# Tuning an antibody against a CARDB domain-containing protein

The target is a CARDB domain-containing protein from Streptomyces carminius, possibly just one domain of it: MWVSVEVTNQGGESASYEIEIRVTGPEGFNATVRATTNVLAPGEQASQAHTAMDMSGAPVPERAEVSIVSVTRAPS

The starting binder is an antibody Fv: VH: QVQLVQSGAEVKKPGSSVKVSCKASGYTIDDYLINWVRQAPGQGLEWIGQIFAKLDIINYNAKFQGRVTITVDKSTTTAYMELSSLRSEDTAVYFCAGLVLNKRRRLEFYWGQGTTVTVSS VL: DIQMTQSPSSLSASVGDRVTITCKASQDIDFYLAWYQQKPGKAPKFLIYYASYLGWGVPDRFSGSGSGTDFTLTISSLQPEDFATYFCQQLDVNPTTFGQGTKLEIK

Here is the predicted structure of the unmutated complex.
Amino acid sequence: MWVSVEVTNQGGESASYEIEIRVTGPEGFNATVRATTNVLAPGEQASQAHTAMDMSGAPVPERAEVSIVSVTRAPS
Amino acid sequence: QVQLVQSGAEVKKPGSSVKVSCKASGYTIDDYLINWVRQAPGQGLEWIGQIFAKLDIINYNAKFQGRVTITVDKSTTTAYMELSSLRSEDTAVYFCAGLVLNKRRRLEFYWGQGTTVTVSS
Amino acid sequence: DIQMTQSPSSLSASVGDRVTITCKASQDIDFYLAWYQQKPGKAPKFLIYYASYLGWGVPDRFSGSGSGTDFTLTISSLQPEDFATYFCQQLDVNPTTFGQGTKLEIK
Repeated sequence: MWVSVEVTNQGGESASYEIEIRVTGPEGFNATVRATTNVLAPGEQASQAHTAMDMSGAPVPERAEVSIVSVTRAPS
Repeated sequence: QVQLVQSGAEVKKPGSSVKVSCKASGYTIDDYLINWVRQAPGQGLEWIGQIFAKLDIINYNAKFQGRVTITVDKSTTTAYMELSSLRSEDTAVYFCAGLVLNKRRRLEFYWGQGTTVTVSS
Repeated sequence: DIQMTQSPSSLSASVGDRVTITCKASQDIDFYLAWYQQKPGKAPKFLIYYASYLGWGVPDRFSGSGSGTDFTLTISSLQPEDFATYFCQQLDVNPTTFGQGTKLEIK
């Protein structure tokens, strides 16, 4: 399924971001999405499209639960 | 029939611009995450940028930021890549490559046939 | 940017041989790796996505394995039509990047 990730640098320094997202569904669908941005200036926003795929072959749900696993910020 | 069909070869002078088209059939252009990739003679592949028109998501390789514009015309189901301020090192075959989820929610990848762009003085 | 290093740069093999090509990422890319076949003068042809998922219509003599930083493409019984250059591509971090290629020559 398609997942969009939007990141805004709300800090005062340029930084890059790594976001890990888990996408889960009722019949055992479980996918990890990892999104990494370029360096973002303060206030700058990045958007990325990703595919969430369950590598075990579970059915793709009509509705999925999306949770943020981690956010890593690297100032530059 | 699922295809990405690109515009024909171009010969350009340094300092000019080129706009390459990529027309989708089978799927519509907004079903794709469209990537633009180039291959210089005898070289490997280099990513230029991407567009996912369904969500208006556009990303560029920082190397090309400021010189490249990627757009979509949904009415003609066509993506475009325009590269400006051309130099001789921009001589390459330019590909569009589309990632799509089919009806069974599986990934399919389609490549256009390539567009040769020659930059010479 | 993530560097993708392929090994070997080229190899020669006979029809029927088992061939292994490796790809190494400069950082952990989990399973976000694709393999492509490219013949001279042609666009790349997709083979494997997410390290091990065989593409539609790709012969099952092709297989992929690995995760993290080390990945392998295997051709279990080489055929004459498998003469090509093979590329890996990491799909984890933009800019998405490609290995330098492995040229497979048939003896």

The site spans strand residues, including Trp2, Arg34, Ser47 and Thr51, and a loop carrying Met53 and Met55. Binder residues are marked heavy or light and numbered sequentially along each chain; unmarked residues are the target's. Each step mutates the parent, the best design so far. All structures and binding effects here are computed, not measured.

## Step 1: light p.Asp92Trp and p.Asn94Arg

Problem: Light Asp92 forms a salt bridge with Arg34; light Asn94 grazes Thr36, Asn38 and Gln48. Would skipping these mutations mean missing a better binder?

Solution: No, predicted binding is about the same. Light Trp92 rests against Arg34 and light Arg94 hydrogen-bonds to Gln48, perhaps offsetting the lost salt bridge and a lost bond from light Asp28 to Arg34.

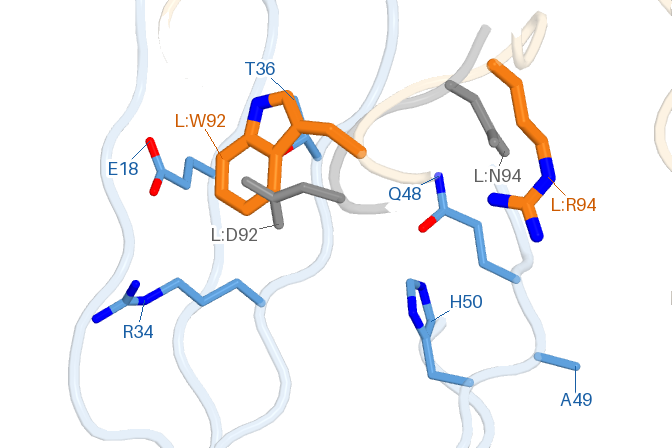
Light p.Asp92Trp and p.Asn94Arg near Arg34 and Gln48, with old side chains gray, new ones orange and target residues blue. In every panel, a dashed line is a polar contact in that particular model; only those that persist from model to model count as bonds in the text.

## Step 2: heavy p.Ile57Tyr and light p.Asp30Asn

Problem: Heavy Ile57 lies across Ser47, Gln48 and Ala49; light Asp30 brushes Arg34. Is there any binding benefit?

Solution: None; the pair is a large predicted liability. No reliable pose emerges, so contacts cannot explain the drop.

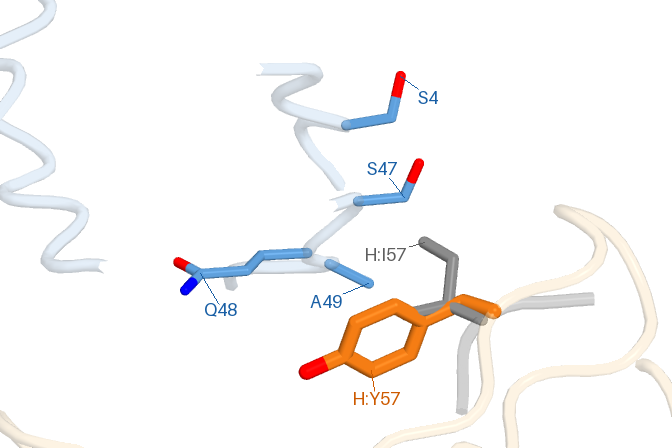
Heavy p.Ile57Tyr with Ser47, Gln48 and Ala49.

## Step 3: heavy p.Leu101Pro and light p.Asp30Phe

Problem: Heavy Leu101 contacts Met1 and Trp2; light Asp30 hardly reaches Arg34. Would these mutations hurt binding?

Solution: No, they should help, and this becomes the parent. Heavy Pro101 meets Trp2 and Thr51. Light Phe30 and light Tyr32 settle against Arg34, the tyrosine also bonding to its backbone. Aromatic rings suit arginine's flat charged group, though either mutation could drive the gain.

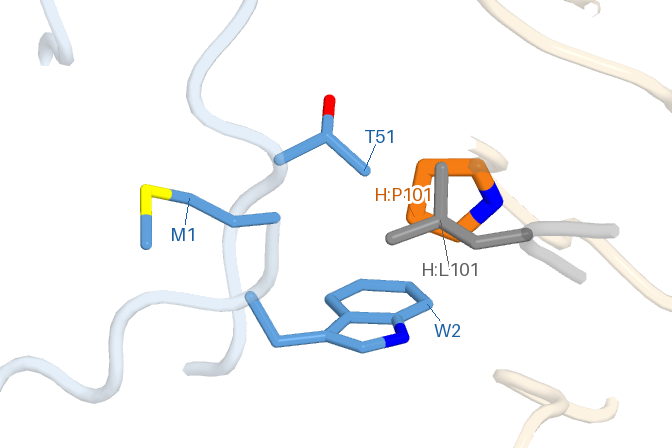
Heavy p.Leu101Pro with Met1, Trp2 and Thr51.

## Step 4: light p.Phe30Tyr, p.Tyr32Phe and p.Tyr53Lys

Problem: Light Phe30 and Tyr32 flank Arg34; light Tyr53 touches Met55 and bonds to its backbone. Do these swaps affect binding?

Solution: They don't appear to in the model. Both rings still meet Arg34, and light Lys53 keeps the Met55 contacts. The rings may matter more than light Tyr32's lost hydrogen bond.

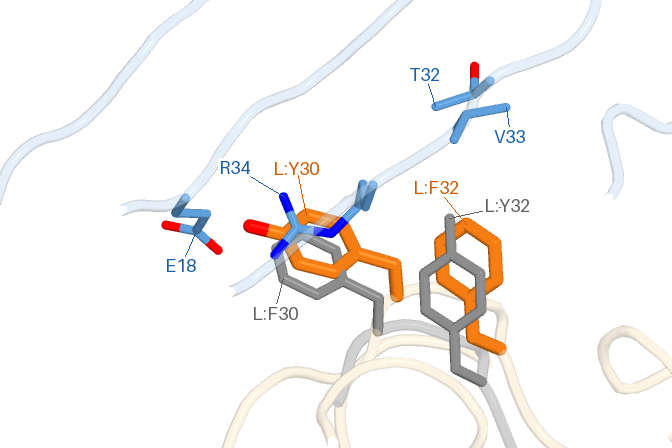
Light p.Phe30Tyr and p.Tyr32Phe near Thr32 and Arg34.

## Step 5: heavy p.Asn59His

Problem: Heavy Asn59 hydrogen-bonds to the Ser47 backbone. Would passing over histidine forfeit a better binder?

Solution: No, it is predicted to bind about equally. Histidine makes the same bond, which probably explains the tie.

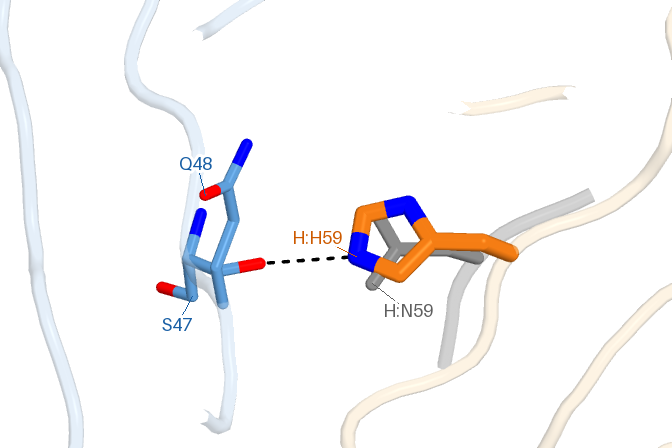
Heavy p.Asn59His with Ser47 and Gln48.

## Step 6: light p.Tyr49Arg and p.Tyr50Thr

Problem: Light Tyr49, a framework residue, touches Met53. Light Tyr50 contacts Met53 and Met55 and hydrogen-bonds to Thr51. Does replacing both bring any benefit?

Solution: No, predicted binding falls sharply. Light Arg49 bonds to the Asp54 backbone and light Thr50 retains the methionines, but the Thr51 bond goes. Heavy Pro101 also leaves Thr51, and light Tyr32 leaves Arg34. Threonine may be too short to replace the ring.

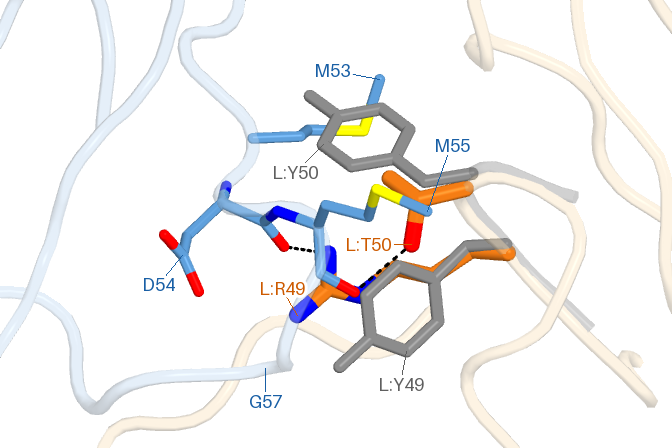
Light p.Tyr49Arg and p.Tyr50Thr near Met53, Asp54 and Met55, with the old binder laid onto the new pose.

## Step 7: light p.Phe30Gln

Problem: Light Phe30 rests against Arg34. Would glutamine hurt?

Solution: Yes, it is predicted to. Glutamine only skims Thr32 and Arg34, light Tyr32 loses Arg34, and heavy Leu107 loses Met53. The ring probably helps organize this patch.

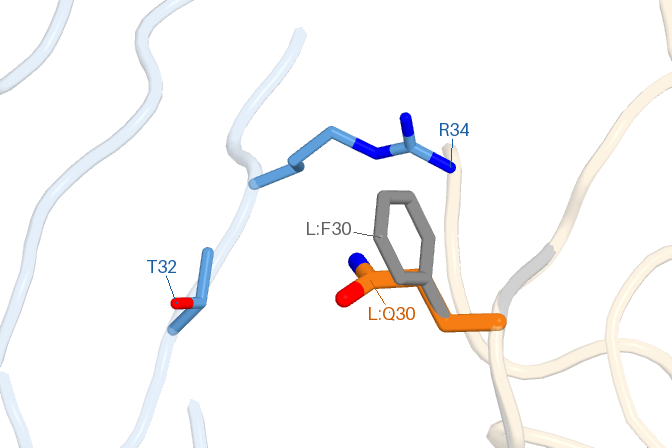
Light p.Phe30Gln with Thr32 and Arg34, the old binder overlaid on the new pose.

## Step 8: heavy p.Asn59Thr

Problem: Heavy Asn59 bonds to the Ser47 backbone. Does threonine change binding?

Solution: It seems to: predicted binding weakens greatly. That bond disappears, as does light Tyr32's bond to Arg34. Unlike asparagine and histidine, threonine probably cannot reach the backbone.

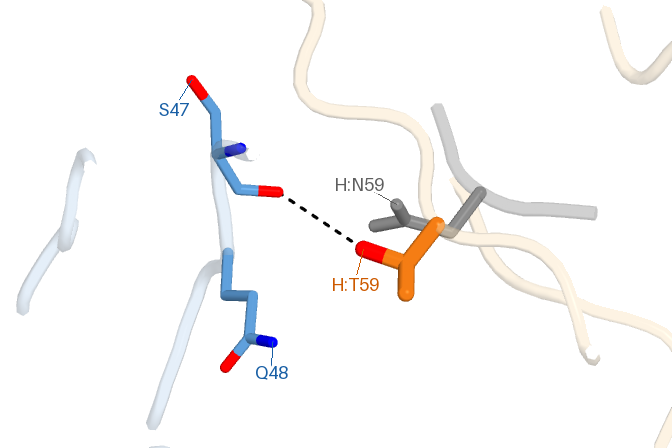
Heavy p.Asn59Thr with Ser47 and Gln48.

## Step 9: heavy p.Asp31His

Problem: The backbone of heavy Asp31 hydrogen-bonds to Trp2. Would dropping this mutation mean missing an improvement?

Solution: No, modelled binding barely changes. Histidine only brushes Trp2, suggesting the original bond contributes little.

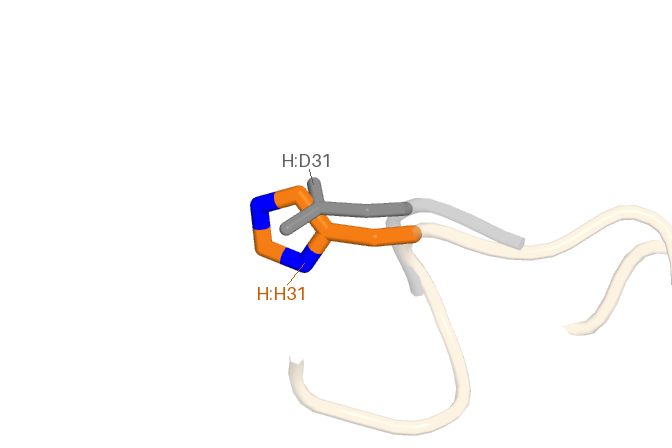
Heavy p.Asp31His, with no target residue close enough to draw.

## Step 10: heavy p.Ile57Ser, heavy p.Arg106Trp and light p.Val93Gln

Problem: Heavy Ile57 covers Ser47 through Ala49, heavy Arg106 grazes Met53, and light Val93 touches Thr36. Is there any gain here?

Solution: None; predicted binding is far worse. Heavy Ser57 bonds to the Ser47 and Ala49 backbones, light Gln93 bonds to Glu18, and heavy Trp106 finds no stable contact. The new bonds may not repay the lost nonpolar cover, but no mutation can be singled out.

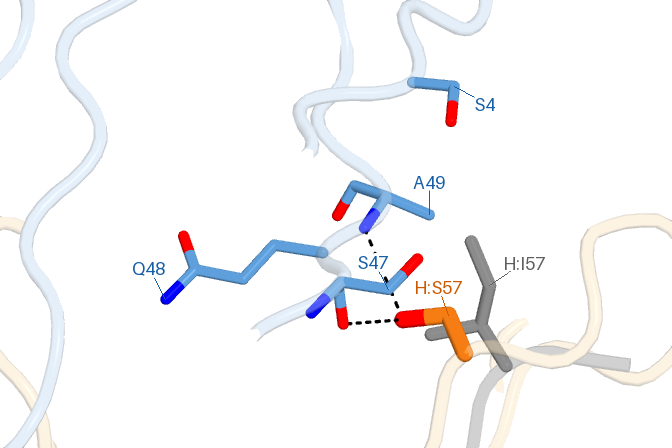
Heavy p.Ile57Ser with Ser47, Gln48 and Ala49.

## Step 11: heavy p.Leu33Gly, light p.Phe31Ile and light p.Tyr53Ala

Problem: Heavy Leu33 contacts Trp2. Light Phe31 and Tyr53 contact Met55, the tyrosine also bonding to its backbone. Would shrinking all three hurt?

Solution: No, little effect is expected. Light Ile31 keeps Met55, while the glycine and alanine make only marginal contact. Heavy Leu55 now meets Trp2 and light Asn94 bonds to Asn38, possibly compensating.

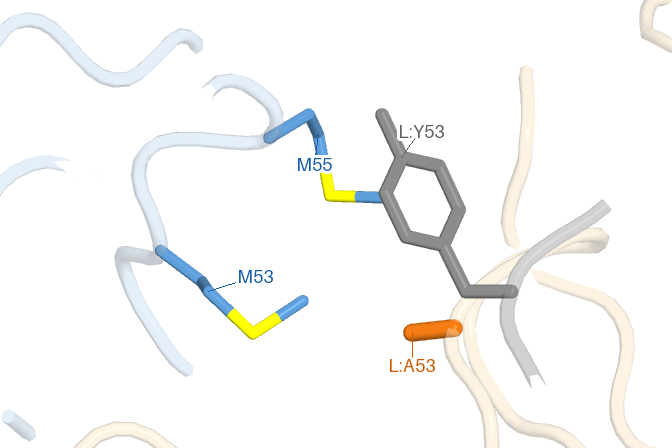
Light p.Tyr53Ala with Met53 and Met55.

## Step 12: heavy p.Phe52Trp

Problem: Heavy Phe52 sits against Trp2 and Ala49. Does a larger ring affect binding?

Solution: It seems to: computed binding weakens. Tryptophan keeps both partners, but heavy Leu107 loses Thr51 and light Tyr32 loses its Arg34 bond. Extra bulk may shift the fit.

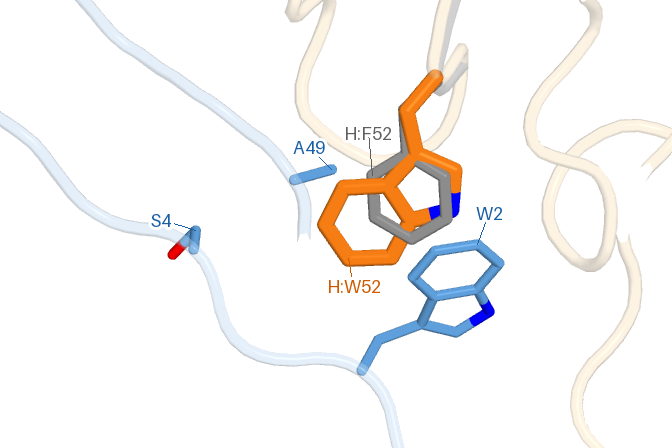
Heavy p.Phe52Trp with Trp2, Ser4 and Ala49.

## Step 13: light p.Asp28Tyr

Problem: In this parent, light Asp28 only grazes Arg34. Would omitting tyrosine cost us a better binder?

Solution: No, the prediction is about level. Tyrosine makes no lasting contact, and light Tyr32's Arg34 bond lapses again, so that bond seems dispensable.

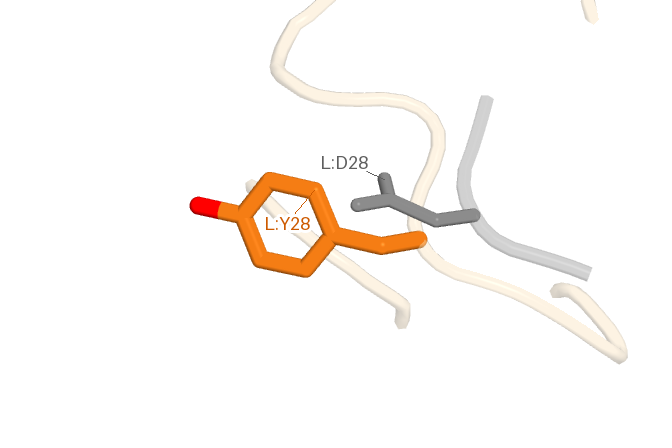
Light p.Asp28Tyr, with no target residue near enough to show.

## Step 14: heavy p.Phe52Tyr and light p.Tyr49Glu

Problem: Heavy Phe52 contacts Trp2 and Ala49; light Tyr49 contacts Met53. Does this pair offer any benefit?

Solution: No, it is a predicted liability. Heavy Tyr52 keeps its partners, light Glu49 holds none, and heavy Pro101 loses Thr51. Either the added hydroxyl or a charge near the methionines could be responsible.

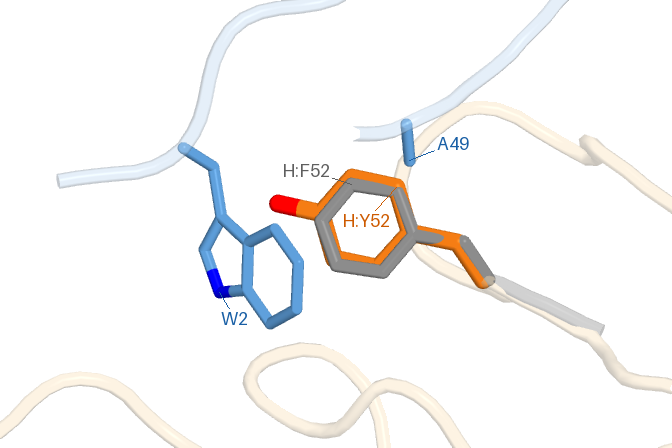
Heavy p.Phe52Tyr with Trp2 and Ala49.

## Step 15: heavy p.Arg105Asn

Problem: Heavy Arg105 has no persistent target contact in this parent. Would asparagine hurt?

Solution: No, it should help, and it is carried forward. Asparagine nestles against Met53 and Val60 and bonds to the Asp54 backbone, although light Tyr49 leaves Met53. A short amide probably fits this loop better than a long, flexible charged chain.

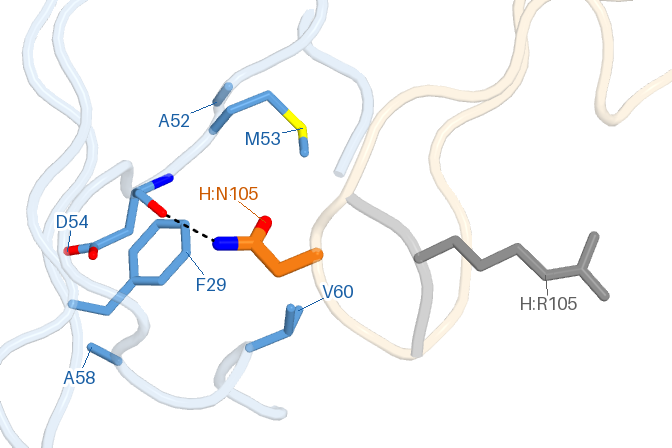
Heavy p.Arg105Asn near Met53, Asp54 and Val60, with the old binder superimposed on the new pose.

## Step 16: heavy p.Asn102Asp, light p.Tyr49Ala and light p.Tyr53Lys

Problem: Heavy Asn102 and light Tyr49 lack stable contacts; light Tyr53 touches Met55. Do these mutations affect binding?

Solution: They seem to: predicted binding improves, giving a new parent. Light Lys53 lies along both methionines and bonds to the Met55 backbone. Heavy Asp102 skims Val60, and light Ala49 stays clear. New backbone bonds, from heavy Asn105 to Ala58 and light Tyr50 to Thr51, suggest closer seating, but credit cannot be divided.

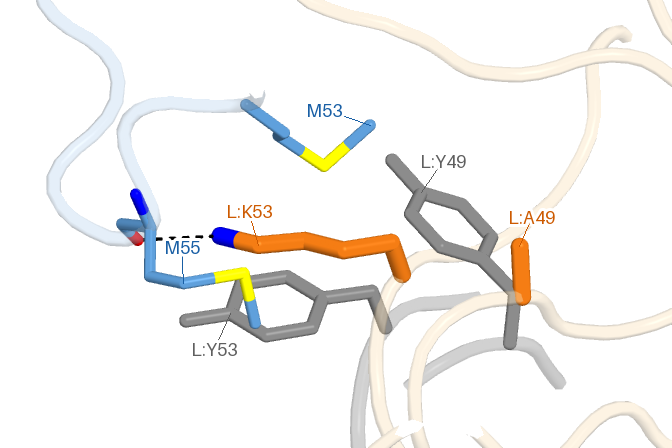
Light p.Tyr49Ala and p.Tyr53Lys with Met53 and Met55.

## Step 17: light p.Lys53Phe

Problem: Light Lys53 contacts both methionines and the Met55 backbone. Would leaving out phenylalanine mean missing a better binder?

Solution: No, predicted binding is similar. The ring keeps both methionines, but the Met55 bond and the two bonds gained elsewhere in step 16 vanish. Nonpolar contact may suffice here.

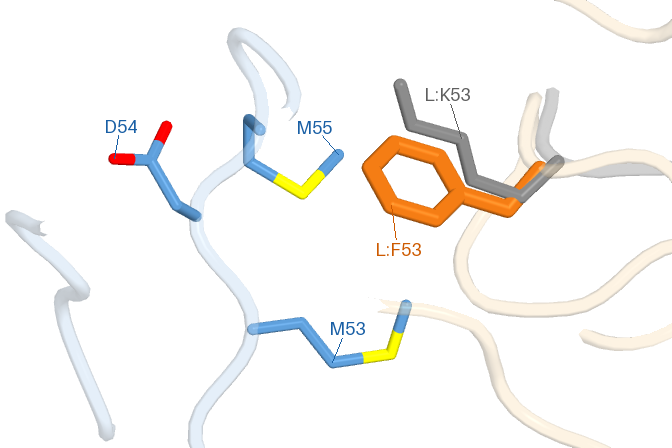
Light p.Lys53Phe with Met53, Asp54 and Met55.

## The resulting design

The best design comes from step 16: VH: QVQLVQSGAEVKKPGSSVKVSCKASGYTIDDYLINWVRQAPGQGLEWIGQIFAKLDIINYNAKFQGRVTITVDKSTTTAYMELSSLRSEDTAVYFCAGLVPDKRNRLEFYWGQGTTVTVSS VL: DIQMTQSPSSLSASVGDRVTITCKASQDIFFYLAWYQQKPGKAPKFLIAYASKLGWGVPDRFSGSGSGTDFTLTISSLQPEDFATYFCQQLDVNPTTFGQGTKLEIK

It carries heavy p.Leu101Pro, p.Asn102Asp and p.Arg105Asn, plus light p.Asp30Phe, p.Tyr49Ala and p.Tyr53Lys. It is predicted to bind far better than the start, with a confidently modelled interface.

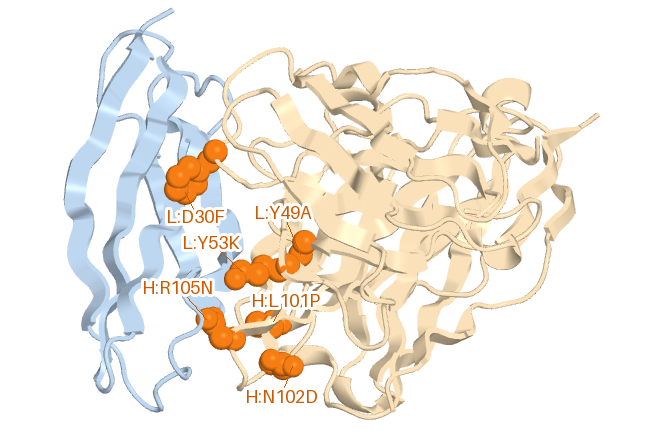
The final complex, target pale blue and binder pale orange, with changed side chains as orange spheres.

## What this target wants

The predictions favor aromatic rings at light 30 and 32 around Arg34, and phenylalanine at heavy 52 beside heavy Pro101 against Trp2. They favor asparagine or histidine at heavy 59 to reach the Ser47 backbone, and asparagine at heavy 105 for the loop backbone around Asp54. Light 53, by the methionines, accepts lysine or an aromatic ring.

They disfavor glutamine at light 30, tryptophan at heavy 52 and threonine at heavy 59. Heavy Ile57 and light Tyr50 also look worth keeping, though their replacements fare badly only in combinations, so that advice is less certain.